Substitutions in a nanobody against a NIPSNAP family protein

The target is a NIPSNAP family protein from Actinomycetes, and the sequence used may be a single domain of it.

Target sequence: MITCVVDYTIDAAKVAEFERFAQRWIELVNEHGGTHHGYFLPSEGASDKALALFSFPSLAAYEEYRQLFGVHPDFVAADKIRDDSGCVLRYERSFMRPLLPD

The site spans a helical stretch from L59 to L68, a loop from F69 to H72, further helical residues from P73 to D84, and the strand residues Y91, R93 and F95. The binder is a nanobody (VHH) of 123 residues.

Starting sequence: QVQLVETGGGLVQAGGSLRLSCVASGGSVSKYNNGWFRQAPGKERDFVAGITASKEKTYYQDSVKGRFTISRDNAKNTVYLQMNSLKPEDTAVYYCKAQSVLIGSPDDDGPVWGRGTLVTVSS

Co-folded model of the target and the binder:
């Protein structure tokens, strides 16, 4: 199992739009072979940082999932939320071995 | 970095056909999910069609299903959009898009867009 960690820098004035984007991506990951562990949004401290964690059985499974990006209507619609609003300024992805509680 | 150039736009009468070409350079189209998008004056850019890097599965917006066909020729490093039974509402600037599907690819951070080609469908 491999966990993707996405570190977002968001527009602090557009957290509501980012939440709609995040809710859609939670569904897409869960529907397409992954397990989403959630988005973590600004509360106290930095107003423009968010984190998302989700897992796939392997990097190969994640690469198959990526075949939907930019071509599957549901994925294009989810990207449109970000693209129209500009809520995501920057992001970085890391792939990590999970050590999760029982 | 891949670069994309669209050609084949122009003026066509309703019911006519046109084929758009998206020629890639600086990278192989086979490493990308490829898509066509369009933007009519005063409208948002909308998805038209997509083709996956692996297995070449195709996806279409409902309004173009049965009329438009996306295809890819890896030997010519080109993505095509065959547009049949054209309607005035198909009038738009058409953009080609490439989205990397590989982890660690130079294009991993975001999609690459072409500059667009204008399609005008007269009634």
């Amino acid at each position: 199992m491999i966990t993707c960690v996405v570190d977002y820098t968001i527009d602090a004035a557009k957290v509501a739009e980012f939440e709609r984007f995040a809710q859609r991506w939670i569904e897409l990951v869960n529907e397409h072979g992954g397990t989403h562990h959630g988005y973590f949004l600004p509360s106290e401290g930095a107003s423009d940082k968010a984190l998302a964690l989700f897992s796939f059985p392997s990097l190969a499974a994640y690469e198959e999932y990526r075949q939907l990006f930019g071509v599957h209507p549901d994925f294009v619609a989810a990207d449109k939320i970000r693209d129209d609003s500009g809520c995501v300024l920057r992001y970085e992805r890391s792939f990590m071995r999970p050590l999760l509680p029982d | 970095q891949v670069q994309l150039v669209e050609t084949g736009g122009g003026l066509v009468q309703a019911g006519g056909s046109l084929r758009l070409s998206c020629v890639a350079s600086g990278g192989s189209v086979s490493k990308y999910n490829n898509g066509w998008f369009r933007q009519a004056p005063g409208k948002e850019r909308d998805f038209v069609a997509g083709i996956t890097a692996s297995k070449e599965k195709t996806y279409y917006q409902d309004s173009v299903k049965g009329r438009f066909t996306i295809s890819r020729d890896n030997a010519k490093n080109t993505v095509y959009l065959q547009m049949n039974s054209l309607k005035p509402e198909d009038t738009a600037v058409y953009y080609c898009k490439a989205q990397s599907v590989l982890i660690g690819s130079p294009d991993d951070d975001g999609p690459v867009w072409g500059r667009g080609t204008l399609v005008t469908v007269s009634s």

Numbering runs sequentially along each chain and follows no antibody scheme. All structures and binding outcomes here are computed predictions, with no laboratory measurement behind them.

In the starting model, binder N33 in CDR1 hydrogen-bonds to the backbone of target R66, Q67 and F69. The binder's framework residues F37 and F47, with Y59 of CDR2, cover a patch formed by target V71, H72, P73 and V76. In CDR3, binder I103 rests against target L59, Y62, E63 and F95. Each round alters the best design so far, called the reference, and is compared with it.

Round 1. Predicted outcome of T52S and K55R, both in CDR2: a more stable complex with the target. Binder T52 only grazes target Q67 and V71, whereas serine, smaller by a methyl group, settles against Q67. Binder K55 hardly reaches target E64, but arginine forms a salt bridge with it. A closer fit and better charge pairing along this helix could both contribute, and the round cannot separate them. Both substitutions enter the reference.

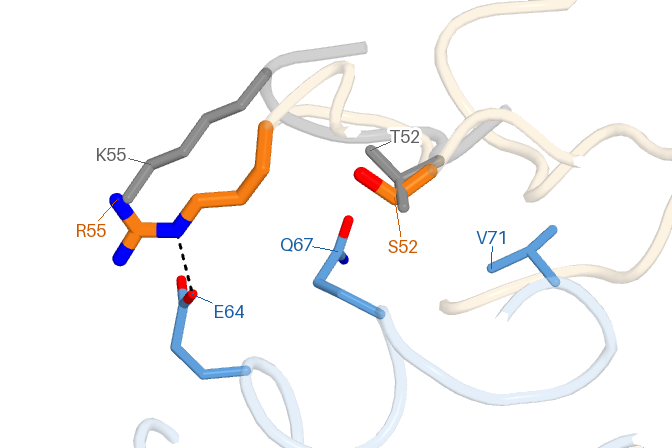
T52S and K55R near target E64, Q67 and V71, with old side chains in gray, new ones in orange and target residues in blue. These views use one predicted model apiece and draw its polar contacts as dashes; a bond that most other predictions lack is treated as absent in the text.

Round 2. The variant with G50T in CDR2 and D108K in CDR3 is predicted to bind about as strongly as the reference. Glycine 50 offers little to target V71, while threonine lies against it and hydrogen-bonds to its backbone. Binder S52 also meets V71 and binder S54 gains a hydrogen bond to target Q67, though binder F47 loses V71. Reversing the charge at 108 removes the salt bridges to target R66 and R93, and the lysine finds no lasting partner. Gains and losses may cancel, or neither may matter much. Neither substitution is kept.

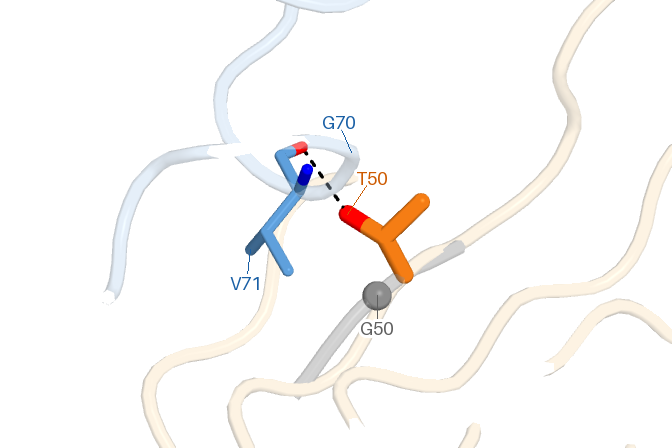
G50T beside target G70 and V71.

Round 3. Where I51L in CDR2 and D108Y in CDR3 are made, the modelled affinity is roughly preserved. Position 51 only skims target V71 with either side chain. Tyrosine 108 gives up the aspartate's salt bridges to target R66 and R93 and merely brushes Y91 and R93. With no evident compensating gain, this suggests that those salt bridges add little, as can happen when charges are exposed to water. The reference stands.

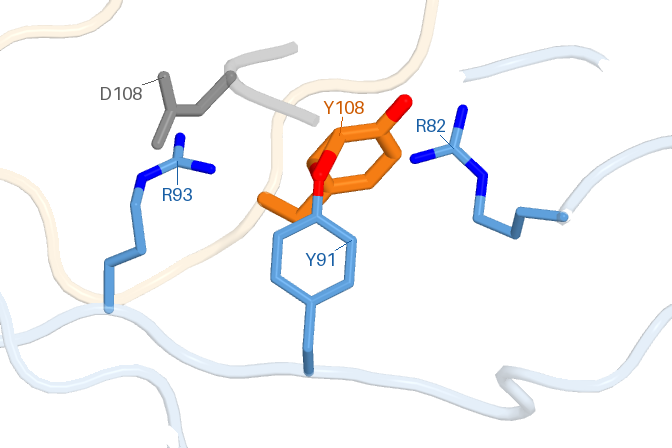
D108Y with target R82, Y91 and R93, the old binder laid onto the new pose.

Round 4. I103L, in CDR3, makes predicted binding essentially no different. Leucine keeps the isoleucine's contacts with target L59, Y62 and F95 and lets go of E63. The two side chains have the same size and differ in branching, so this largely hydrophobic patch seems to accept either shape. I103 is retained.

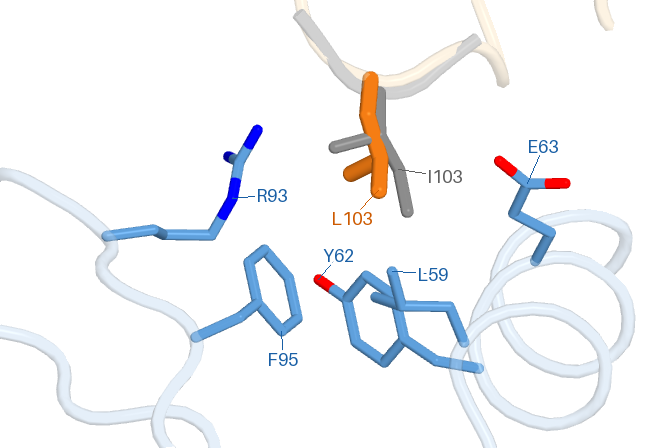
I103L among target L59, Y62, E63, R93 and F95.

Round 5. Against the target, D107P in CDR3 makes for a virtually unchanged binder in the prediction. Neither aspartate nor proline holds a persistent contact with the target, although binder S54 picks up a hydrogen bond to target Q67. The loop apparently tolerates losing a charge and gaining a constrained backbone here. The substitution is not adopted.

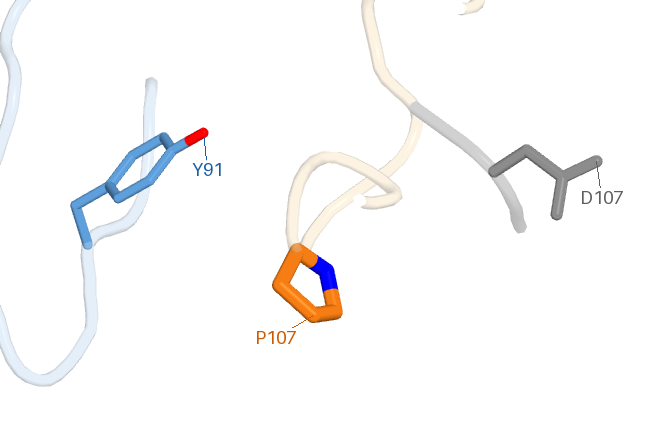
D107P near target Y91, with the old binder superimposed on the new pose.

Round 6. Given L102D and D107P, both in CDR3, the variant is expected to roughly equal the reference in binding the target. Leucine 102 has no regular partner, and aspartate comes only to the edge of target R66, without forming a salt bridge. Position 107 again stays clear. Binder I103 adds contact with target R66, and binder S54 bonds to target Q67, to no apparent benefit. The reference is unchanged.

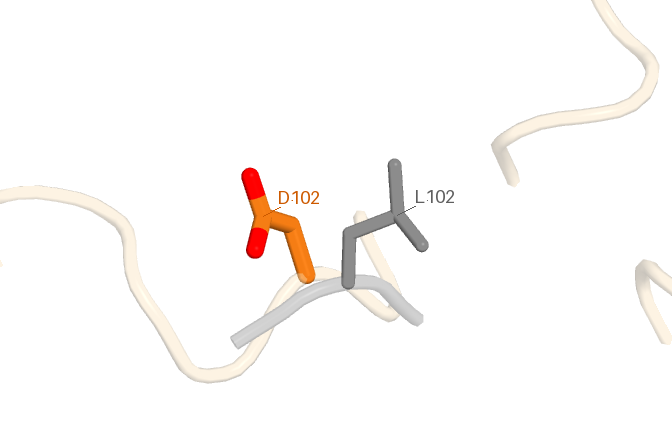
L102D, with no target residue close enough to be drawn.

Round 7. Predicted outcome of N33D in CDR1 with S100Y in CDR3: a greatly destabilized complex. In the reference, binder N33 hydrogen-bonds to the backbone of target R66, Q67 and F69 and lies against Q67 and V71, while binder S100 makes a backbone hydrogen bond to R66. The variant cannot be placed reliably on the target, so its contacts are unknown. Aspartate lacks the amide hydrogens that asparagine can donate to backbone carbonyls, and tyrosine is much bulkier than serine. Either could disrupt this region, and both are discarded.

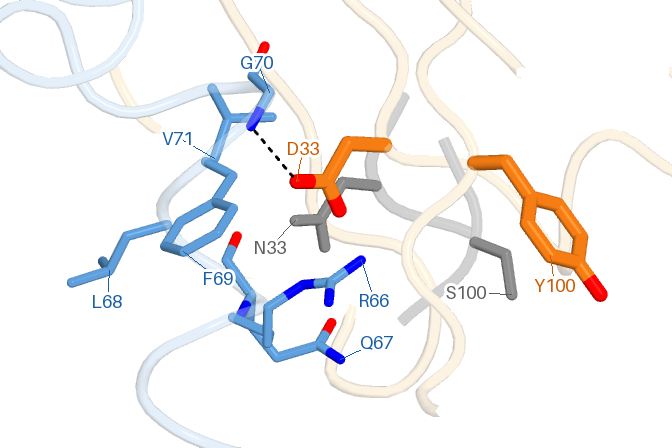
N33D and S100Y with the target segment from R66 to V71.

Round 8. The G110E variant, altered in CDR3, is predicted to bind more strongly. Neither glycine nor glutamate engages the target consistently in this model. The gains appear elsewhere, as hydrogen bonds from binder D109 to target Y91 and from binder S54 to target Q67. The latter also appears in rounds with no benefit, so it is a weak explanation. Replacing glycine may restrain the loop, or the added negative charge may suit a site bearing arginines, but direct contacts do not settle the matter. G110E is carried forward.

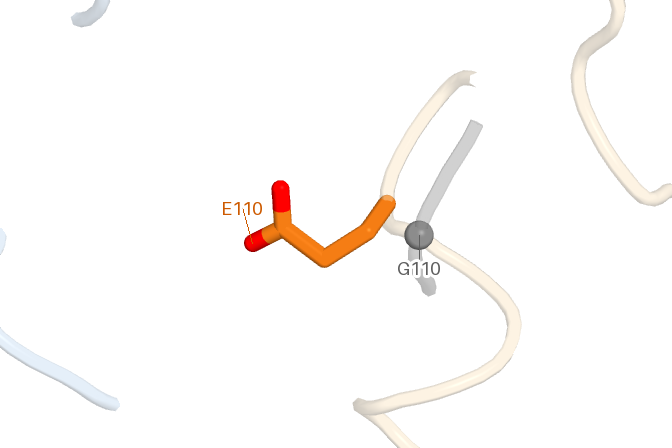
G110E, with no target residue near enough to appear.

Round 9. Where I103L is made on this updated reference, the computed affinity again holds about level. This time leucine reproduces the isoleucine's contacts with target L59, Y62, E63 and F95. As in round 4, the patch seems indifferent to where the side chain branches. I103 stays.

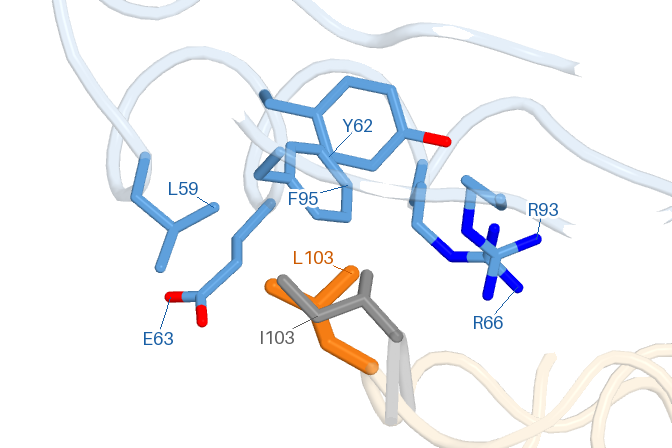
I103L with target L59, Y62, E63, R66, R93 and F95.

Round 10. S28P and N34V, both in CDR1, make predicted binding stronger. Position 28 stays off the target before and after, and position 34 only grazes target V71 as either asparagine or valine. Binder Q99 settles against target F69, as it does in the starting model. The substituted residues' own contacts do not explain the gain. Proline restricts the backbone and valine favors an extended conformation, so one or both may steady the loop that carries binder N33. Both join the reference.

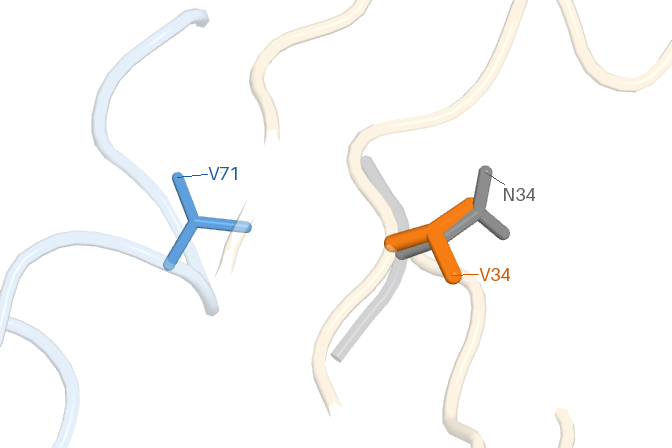
N34V next to target V71.

Round 11. Against the target, D107P with P111I, both in CDR3, makes for a better binder in the prediction. Both original residues lack a sustained contact. Now proline 107 rests against the ring of target Y91, and isoleucine 111 lightly touches target R82. Binder P106 gives up its own contact with Y91, and binder G104 loses a backbone hydrogen bond to target R93, which suggests that the loop has shifted. D107P alone is neutral in round 5, but on an earlier reference, so the credit cannot be assigned to either substitution. Both are kept.

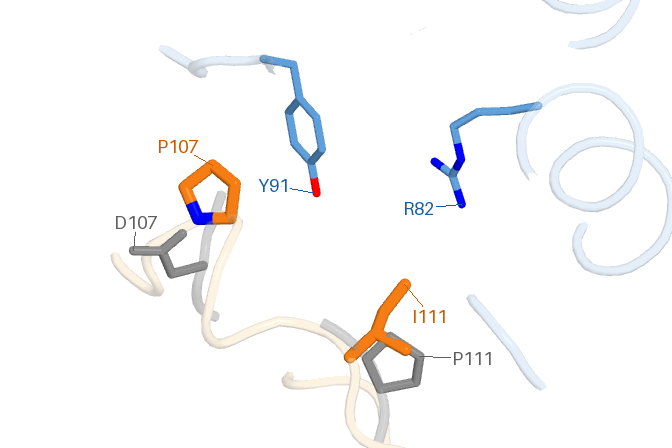
D107P and P111I with target R82 and Y91.

Round 12. Given G35S in CDR1 and S52A in CDR2, the variant is expected to about match the reference in binding. Glycine 35 sits at the margin of target G70 and V71, and serine adds a hydrogen bond to the G70 backbone. Alanine 52 loosens the serine's contact with target Q67 to a light touch on Q67 and V71. These small side chains appear to fit, and a gain at one position may offset a loss at the other. Neither is taken up.

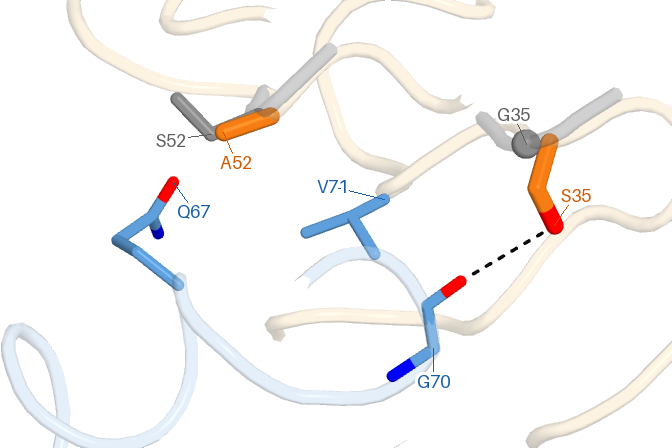
G35S and S52A with target Q67, G70 and V71.

Round 13. Predicted outcome of S52G in CDR2 with L102H in CDR3: a less stable complex. Glycine 52 loses the contact with target Q67 altogether, while histidine 102 skims target R66 just as leucine does. The contacts make position 52 the likelier cause, through lost packing or a more flexible CDR2, though it is not tested alone. The reference stands.

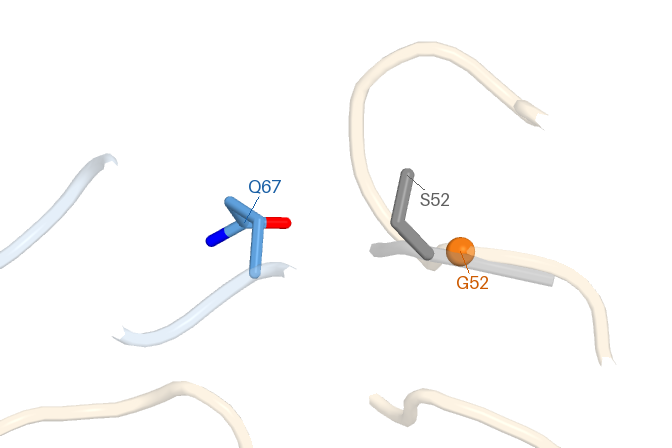
S52G beside target Q67.

Round 14. The variant with S54I in CDR2 and Q99H in CDR3 is predicted to bind about as strongly as the reference. Isoleucine 54 keeps the backbone hydrogen bond to target Q67 and replaces the serine's side-chain bond with packing. Histidine 99 extends the glutamine's contact with target F69 to G70. Binder R55 gains a backbone bond to target Q67 and binder K97 a salt bridge to target D79, while binder F47 leaves target P73. These additions bring no net improvement, and the pair is set aside.

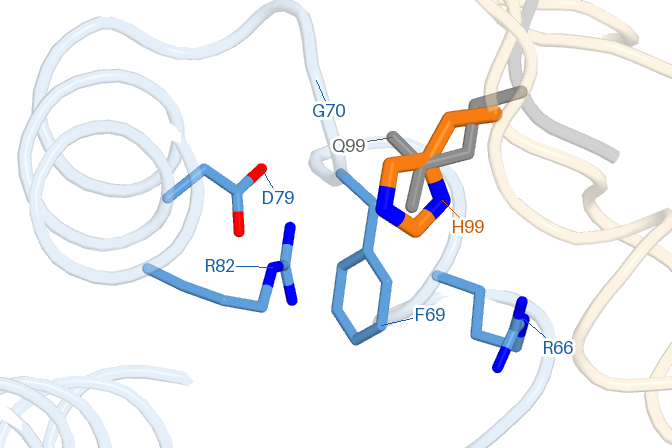
Q99H with target R66, F69, G70, D79 and R82.

Round 15. Where G35F in CDR1 and L102Y in CDR3 are made, the predicted affinity falls sharply. In the reference, binder G35 just meets target G70 and V71, and binder L102 just meets target R66. The variant yields no trustworthy arrangement of the complex. A phenyl ring in place of glycine could crowd the target loop, but this round cannot separate that from an effect of the tyrosine. Both are dropped.

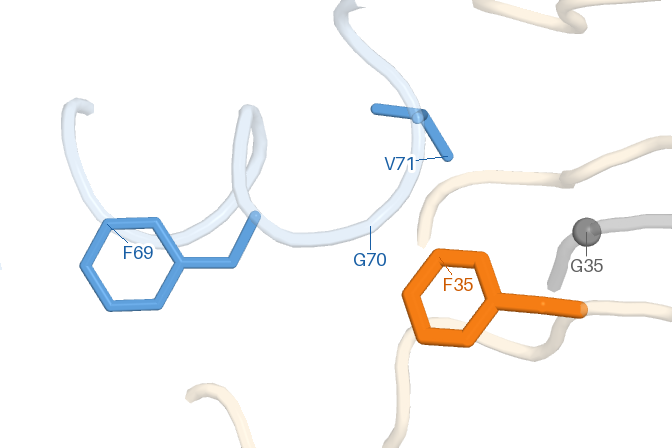
G35F with target F69, G70 and V71.

Round 16. S52L in CDR2 with I111T in CDR3 makes predicted binding much weaker. Leucine 52 lies against target V71 instead of Q67, and threonine 111 loses the isoleucine's faint contact with target R82. Binder N33 loses its hydrogen bond to the target R66 backbone and its packing against Q67, and binder F47 loses target P73. New contacts from binder R45, K97 and Q99 to target K80, D79 and G70, respectively, do not compensate. The larger leucine may lever the binder out of position, although I111T could share the blame. Neither is kept.

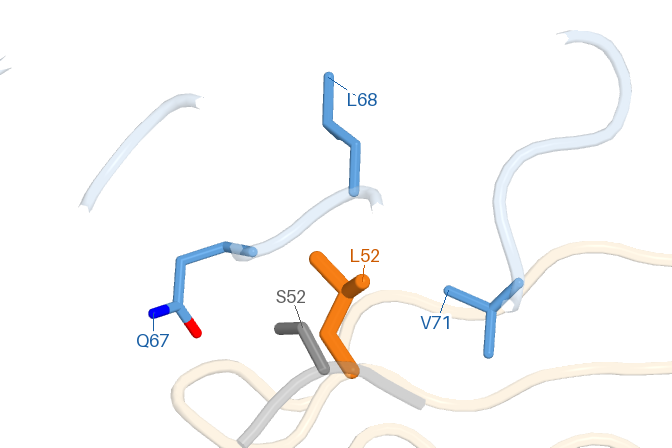
S52L with target Q67, L68 and V71.

Round 17. Against the target, G35F in CDR1 with S54N in CDR2 makes for a far worse binder in the prediction. No dependable model of the complex emerges, so the fate of the hydrogen bonds between binder S54 and target Q67 is unknown. G35F is shared with round 15, and position 54 accepts isoleucine in round 14. This points to too little room for an aromatic ring beside target G70 and V71. The reference stands.

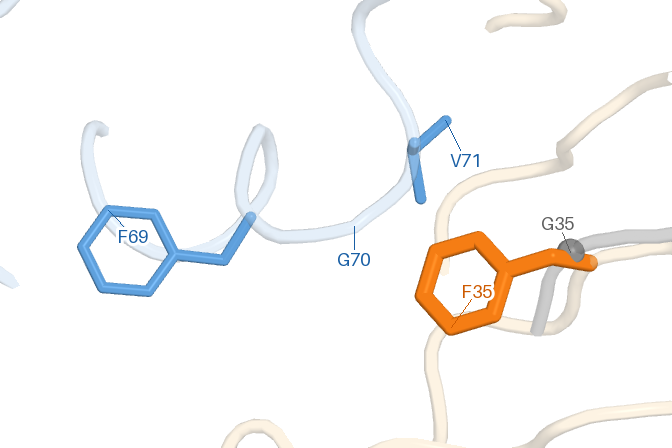
G35F by the target loop residues F69, G70 and V71.

Round 18. Given L102Y alone, in CDR3, the variant is expected to roughly equal the reference in binding. Tyrosine brushes target E63 and Q67, where leucine brushes R66. Binder V101 gains packing and a backbone hydrogen bond with target R66, and binder I103 a backbone bond to target E63, without net benefit. Since the tyrosine is tolerated by itself, G35F becomes the likely cause of the loss in round 15. L102 is retained.

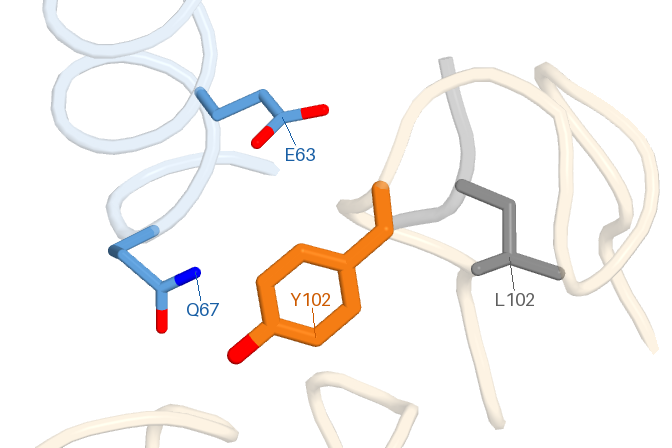
L102Y near target E63 and Q67.

Round 19. Predicted outcome of S54R in CDR2 with L102D in CDR3: a complex of about the same stability. Like isoleucine in round 14, arginine 54 keeps the backbone hydrogen bond to target Q67 and lies against that residue in place of the serine's side-chain bond. Aspartate 102 only skims target R66, as leucine does. Neither new charge forms a salt bridge, which may explain the lack of effect. Neither substitution is adopted.

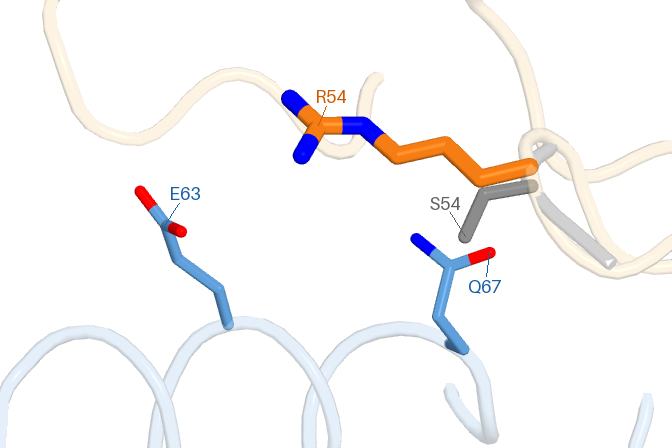
S54R with target E63 and Q67.

The best design overall is the reference from round 11, which carries S28P, N34V, T52S, K55R, D107P, G110E and P111I. It is predicted to bind far more strongly than the starting design, with moderate confidence in the modelled interface.

Final sequence: QVQLVETGGGLVQAGGSLRLSCVASGGPVSKYNVGWFRQAPGKERDFVAGISASREKTYYQDSVKGRFTISRDNAKNTVYLQMNSLKPEDTAVYYCKAQSVLIGSPPDDEIVWGRGTLVTVSS

In this model, binder E110 forms salt bridges with target R66 and R93 and a hydrogen bond to target Y91. It lacks these contacts when first introduced, and it now pairs with the arginines that binder D108 engages at the start.

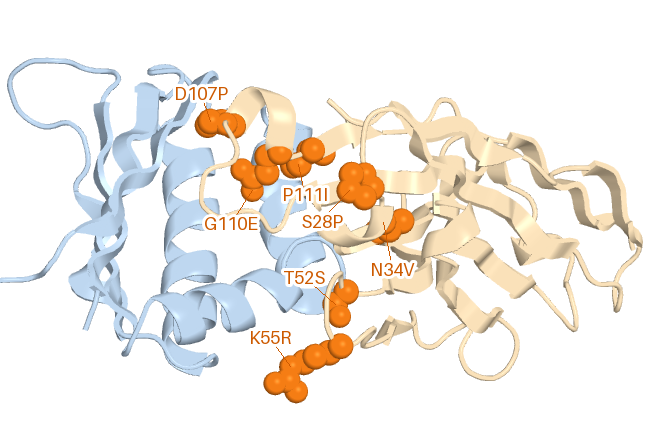
The whole final complex, with the target in pale blue, the binder in pale orange and side chains that differ from the start as orange spheres.

The predictions favor a binder that fits closely around the target segment from R66 to V71. The best design does this with an amide at 33 bonding to the target backbone, and with backbone hydrogen bonds from 53 and 54 to target Q67 and from 100 to target R66. Small residues appear to suit positions 35 and 52: glycine or serine at 35, and serine or perhaps alanine at 52. Aromatic residues at binder 37, 47 and 59 cover the patch from target V71 to V76, though they are never varied. Isoleucine or leucine at 103 serves the patch around target Y62 and F95.

Around this core, the favored design pairs binder R55 with target E64, binder E44 with target K80, and binder E110 with target R66 and R93, and sets binder P107 against target Y91. Loop substitutions with little direct contact can also accompany predicted gains, while the side chains at 54, 102 and 108 appear to be forgiving. The predictions argue most clearly against an aromatic ring at 35. They also disfavor glycine or leucine at 52 and the combination of N33D with S100Y, with the caution that all of these are tested only in pairs.